# Point mutations in a minibinder against a Pseudomonadota electron transport protein

The target is an electron transport protein from Pseudomonadota.

Target sequence: MNCFIITNANKCIGCRTCEVACVVSHQETQDCASLTPKTFLPRIHVIKGVSVSTATTCRQCEDAPCANVCPNGAITRESDFVHVHQARCIGCKTCVVACPYGAMEVVSRPVVRNSGAGLNLVVEKAEANKCDLCHHRAEGPACIQACPTNAIMCVDRNKLEQLNFEKRRRAALNGIANQIF

Starting minibinder sequence: MEQYARDMLEGAYKLLDQARNSPDRAMYMRRLEKHLSMALKFAARFAPGDAEMEEIFRRLQEVRQELAAL

All structures and binding effects described here come from computation, and none has been measured.

1. The binder mutation Y4H is computed to be neutral. In the first helix, Y4 lies against target residues R16, E19 and F40. Histidine keeps the contacts with R16 and F40 and forms a hydrogen bond to E19, while binder R31 loses its hydrogen bond to target N150. A smaller ring that can donate a hydrogen bond appears to be an adequate substitute. The starting design remains the parent sequence.

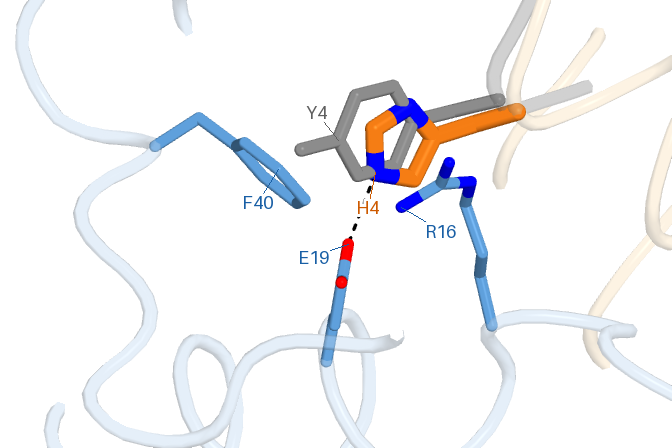
Y4H beside target R16, E19 and F40, with the old side chain in gray, the new one in orange and the target's residues in blue. These views use one predicted model apiece and draw its polar contacts as dashes; some don't hold up in repeat predictions, and the text doesn't count them.

2. At the same position, Y4D is computed to be strongly unfavorable. The variant has no reliably predicted binding arrangement, so its contacts cannot be read. Aspartate lacks the ring that both tyrosine and histidine lay against target R16 and F40, and it would bring a negative charge near E19. Either could account for the loss.

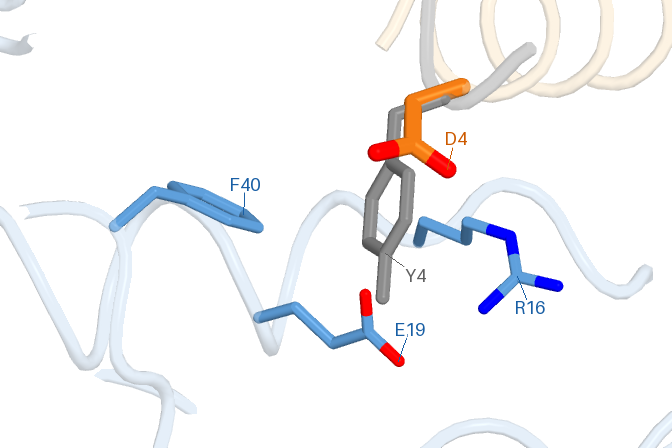
Y4D with target R16, E19 and F40.

3. Computation finds little difference when F46Q is made in the binder's second helix. F46 rests against target L35, whereas glutamine forms a hydrogen bond to that residue's backbone. Neighboring binder R45 loses its hydrogen bonds to the backbone of target A33 and L35, and binder E10 gains a salt bridge to target K48. Gains and losses seem to cancel, and the mutation is not kept.

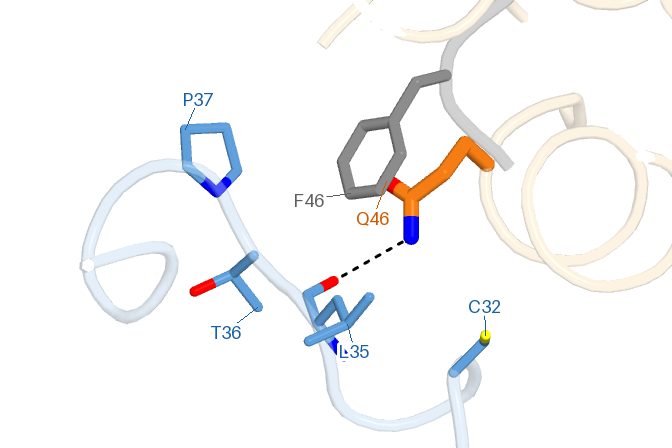
F46Q with target C32, L35, T36 and P37.

4. M8L, in the first helix, is also computed to be neutral. M8 touches target T17 and V20, and its backbone forms a hydrogen bond with that of target C15. Of these partners, the shorter, branched leucine retains only T17. Binder M38 now reaches T17 too, while binder H35 leaves target P148. Methionine's particular contacts seem dispensable, but the parent sequence is unchanged.

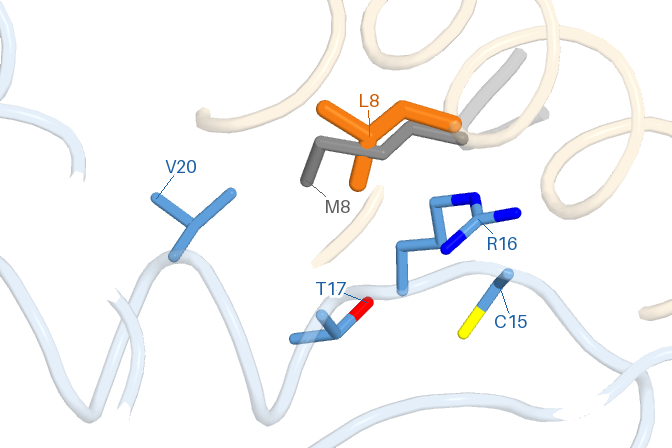
M8L with target C15, R16, T17 and V20.

5. The mutation M8Q is computed to be favorable, and this variant becomes the parent sequence. Glutamine only grazes target C15 and V20, in place of methionine's firmer contacts. Elsewhere, binder Y4 gains a hydrogen bond to target E19, and binder M38 and R45 reach target T17 and C32, respectively. Some contacts disappear, including that of binder F42 with target L35. A polar amide may suit the neighborhood of T17, but the contacts do not clearly explain the gain.

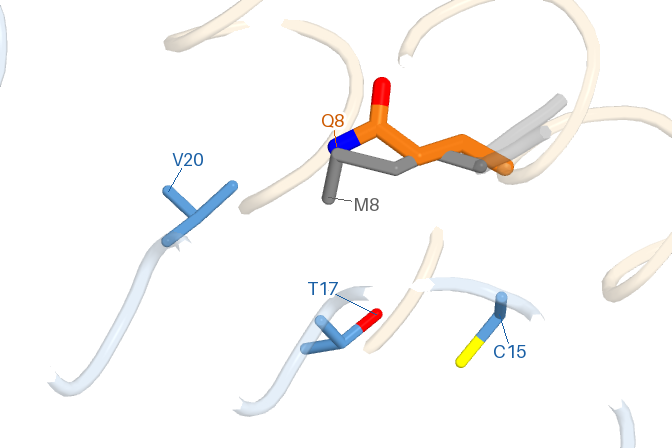
M8Q with target C15, T17 and V20.

6. Adding a hydroxyl in the second helix, F42Y, is computed to be favorable. The ring stays against target V20 and F40 and recovers L35, so that it spans a hydrophobic patch. Binder Q8 now forms a backbone hydrogen bond with target C15 and another hydrogen bond to T17, although binder Y4 loses its bond to target E19. The new hydroxyl has no evident bonding partner, so the benefit may come from better seating of the ring and the helices. F42Y joins M8Q in the parent sequence.

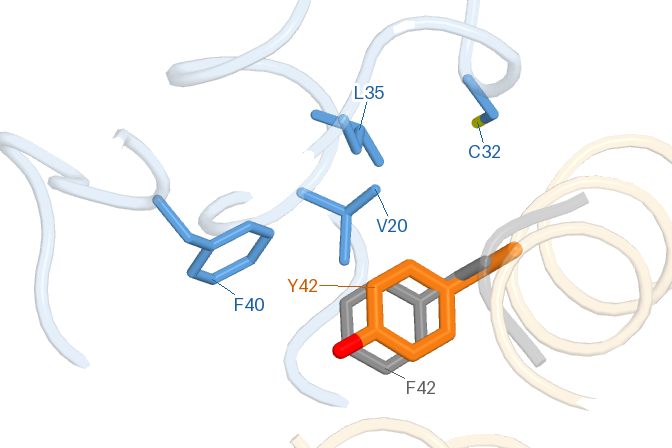
F42Y with target V20, C32, L35 and F40.

7. For M1V, at the binder's N-terminus, the computed effect is strongly unfavorable. M1 lies against target P37 and F40, but valine makes no persistent contact with the target. Farther along the binder, Q8 loses its backbone hydrogen bond with target C15, and L15 separates from target P148. Valine is probably too short to hold this end in place, and the first helix may shift as a result.

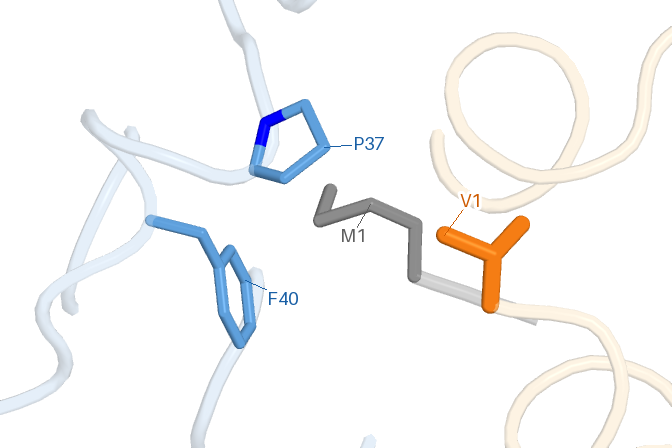
M1V with target P37 and F40.

8. The bulkier substitution M1W is likewise computed to be strongly unfavorable. Tryptophan keeps methionine's contacts with target P37 and F40 and extends to L35 and T36. However, the binder again loses the Q8 backbone bond to target C15 and the L15 contact with target P148, as well as the hydrogen bond from H35 to target T17. The large, rigid ring seems to win local contact at the expense of the fit elsewhere.

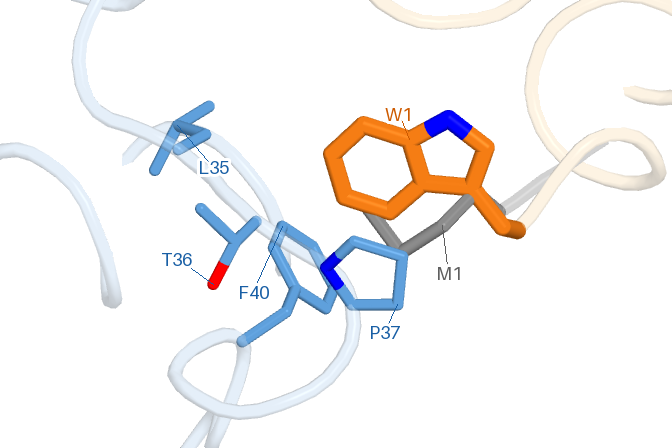
M1W with target L35, T36, P37 and F40.

9. With M1F, the computed result is strongly unfavorable, and no dependable placement of the binder emerges. Phenylalanine is hydrophobic and comparable to methionine in size, yet it does not stand in for it at target P37 and F40. Together with the valine and tryptophan variants, this suggests that the site depends on a long, flexible, unbranched side chain.

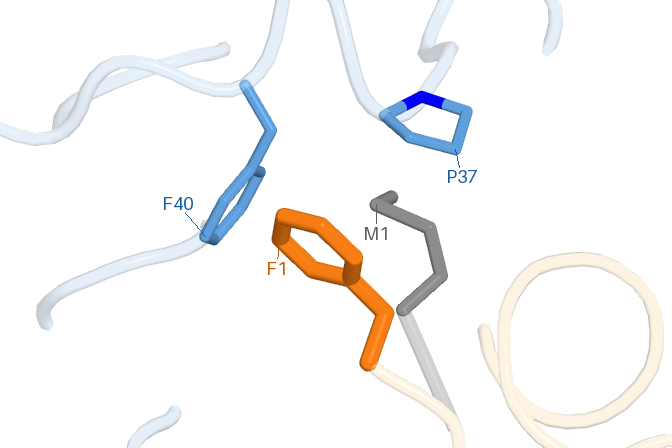
M1F with target P37 and F40.

10. F46Y is computed to be strongly unfavorable. In the current parent sequence, F46 contacts target L35 and P37. Tyrosine keeps both, and the only other change is a hydrogen bond gained between binder Y4 and target E19, so the contacts leave the penalty unexplained. The same added hydroxyl that is favored at binder position 42 is disfavored about one helical turn away.

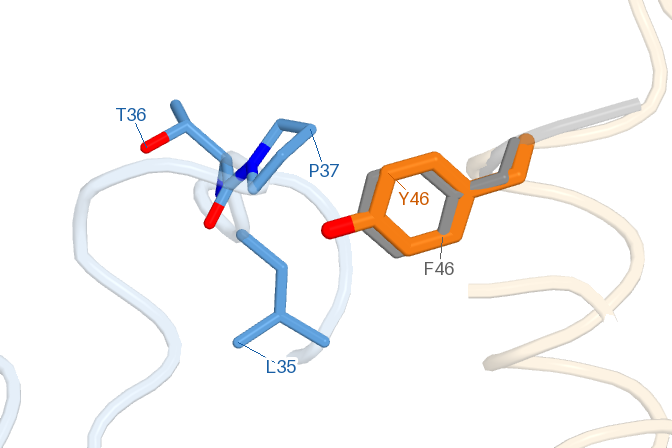
F46Y with target L35, T36 and P37.

11. K41L, in the second helix, makes no appreciable difference to computed binding. Lysine and leucine both touch target C32, and binder E10 gains a salt bridge to target K48 in the variant. The contact with C32 probably uses the hydrocarbon part of lysine, which leucine can replace, and has little need of the charge. The parent sequence retains K41.

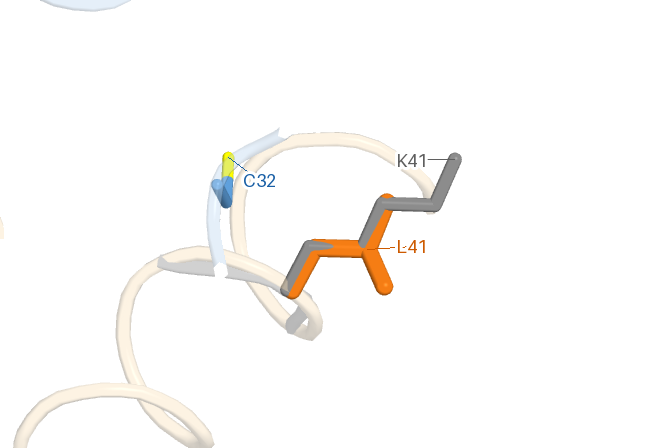
K41L with target C32.

12. Returning to the N-terminus, M1D is computed to be strongly unfavorable. The complex cannot be modelled with any assurance. A short, charged side chain is presumably a poor partner for the nonpolar rings of target P37 and F40, which methionine covers. Since three nonpolar replacements also fare badly, charge need not be the whole cause, and M1 stays.

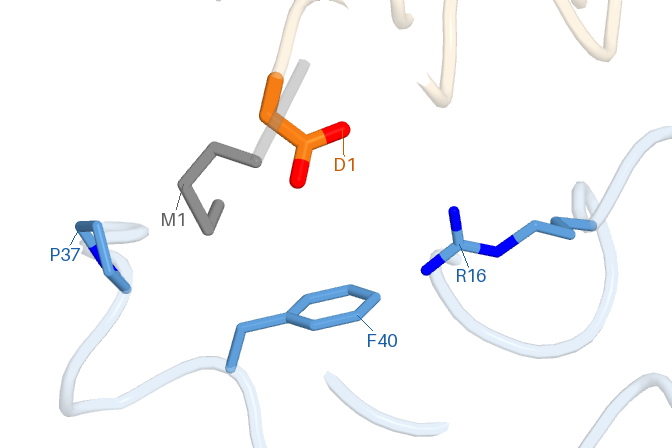
M1D with target R16, P37 and F40.

13. M38W, in the middle of the second helix, is computed to be favorable. Methionine contacts target T17, V20 and A21. Tryptophan retains these and extends to V24, C32 and A146, while binder H35 gives up its hydrogen bond to target T17. The small, mostly nonpolar target side chains appear to leave room for a broad indole ring, whose added burial plausibly outweighs the lost bond. M38W is carried into the parent sequence alongside M8Q and F42Y.

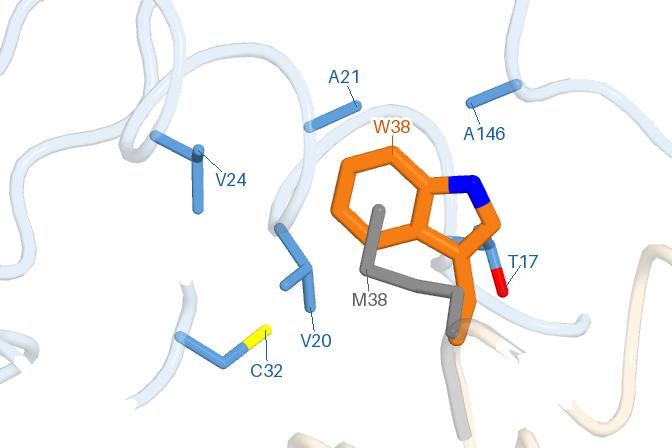
M38W with target T17, V20, A21, V24, C32 and A146.

14. In the first helix, K14F is computed to be neither favorable nor unfavorable. K14 lies against target I13 and forms a hydrogen bond to its backbone. Phenylalanine preserves the nonpolar contact but has no side-chain donor for the bond, and nothing else changes. The ring may compensate for the missing bond, or the bond may contribute little. Lysine is retained.

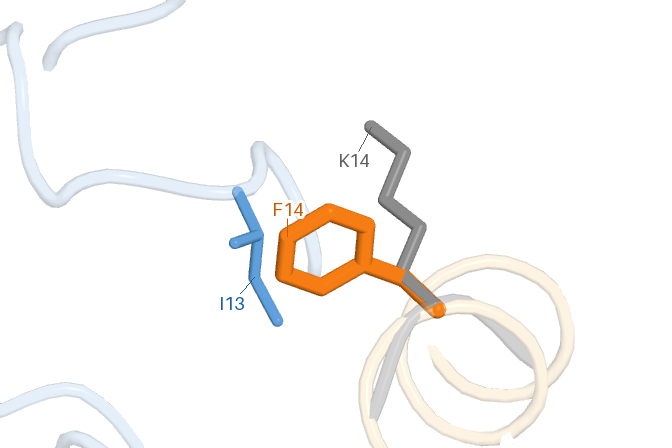
K14F with target I13.

15. The adjacent mutation L15Y is computed to be unfavorable. Leucine sits against target I13 and P148, and tyrosine adds T149. Binder H35 regains its hydrogen bond to target T17, but binder Q8 loses its bonds to target C15 and T17, and binder D7 also loses contact with C15. The larger ring may lever the first helix away from this target loop, and the parent sequence keeps L15.

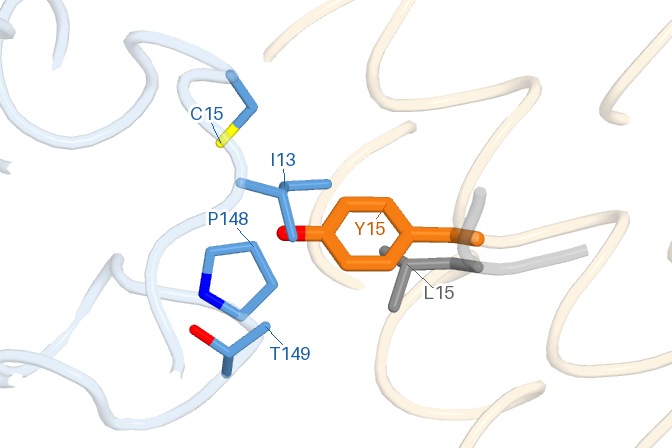
L15Y with target I13, C15, P148 and T149.

16. Histidine in place of phenylalanine, F46H, is computed to be strongly unfavorable. No trustworthy bound structure is obtained to compare with the contacts of F46 at target L35 and P37. Both tyrosine and histidine put a polar group on the ring, which may suit this surface poorly. Polarity alone is an incomplete explanation, because flexible glutamine is tolerated here, although in the starting sequence.

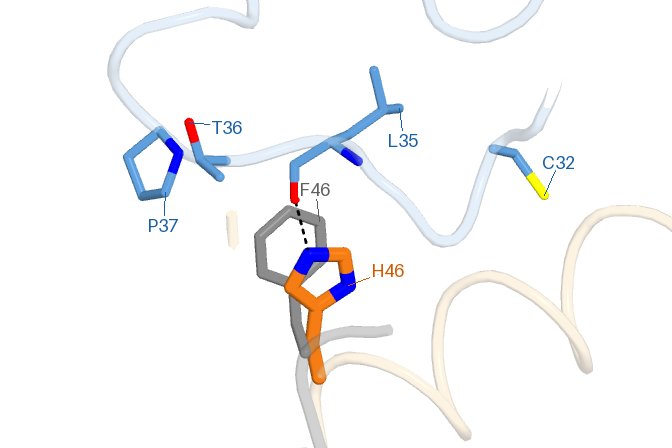
F46H with target C32, L35, T36 and P37.

17. The computed effect of Y42R is strongly unfavorable. Tyrosine covers target V20, L35 and F40, whereas arginine touches only V20. The disturbance spreads along the binder: M1 leaves target F40, and D7 and Q8 lose their interactions with target C15. A flexible, charged side chain seems unable to replace an aromatic ring on this hydrophobic patch, and the mutation is discarded.

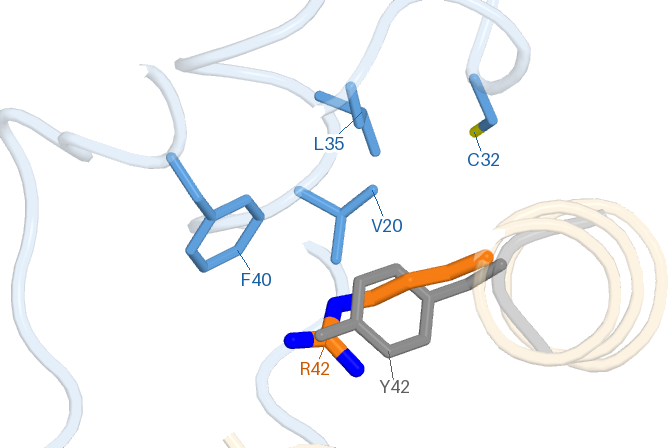
Y42R with target V20, C32, L35 and F40.

The best design overall carries M8Q, F42Y and M38W. It is computed to be much more favorable than the starting design, and its interface is predicted with confidence.

Final minibinder sequence: MEQYARDQLEGAYKLLDQARNSPDRAMYMRRLEKHLSWALKYAARFAPGDAEMEEIFRRLQEVRQELAAL

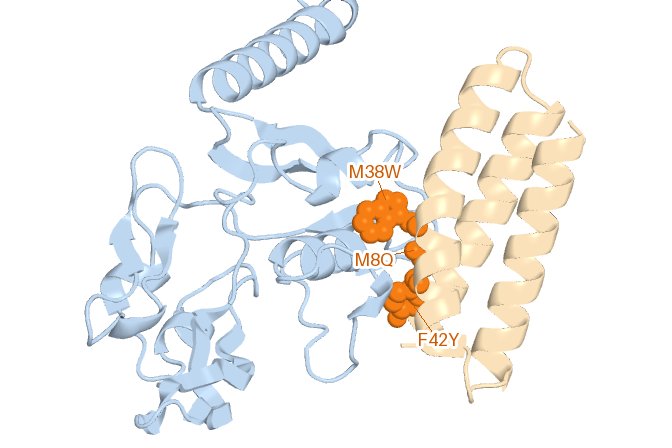
The whole final complex, with the target in pale blue, the binder in pale orange and the side chains that differ from the start as orange spheres.

Against this target, the predictions favor aromatic side chains in the middle of the binder's second helix. Tryptophan at position 38 covers the surface formed by target T17, V20, A21, V24, C32 and A146, and tyrosine at position 42 spans target V20, L35 and F40. Phenylalanine at position 46 and methionine at position 1 adjoin them around target P37, and every replacement tried for that methionine is strongly disfavored.

Along the first helix, the predictions favor tyrosine or histidine at position 4, glutamine at position 8 near target C15 and T17, and leucine at position 15 against target I13 and P148. Positions 14 and 41 each tolerate the hydrophobic substitute tried, without gain. The final model also has salt bridges from binder D7 to target R16 and K48, and hydrogen bonds from binder K34 and R45 to the target backbone, though no variant tests these residues.

The predictions argue against aspartate at positions 1 and 4, arginine at 42, and tyrosine or histidine at 46. They also disfavor added bulk at positions 1 and 15, where a side chain can touch more of the target while the first helix loses its backbone hydrogen bond to target C15.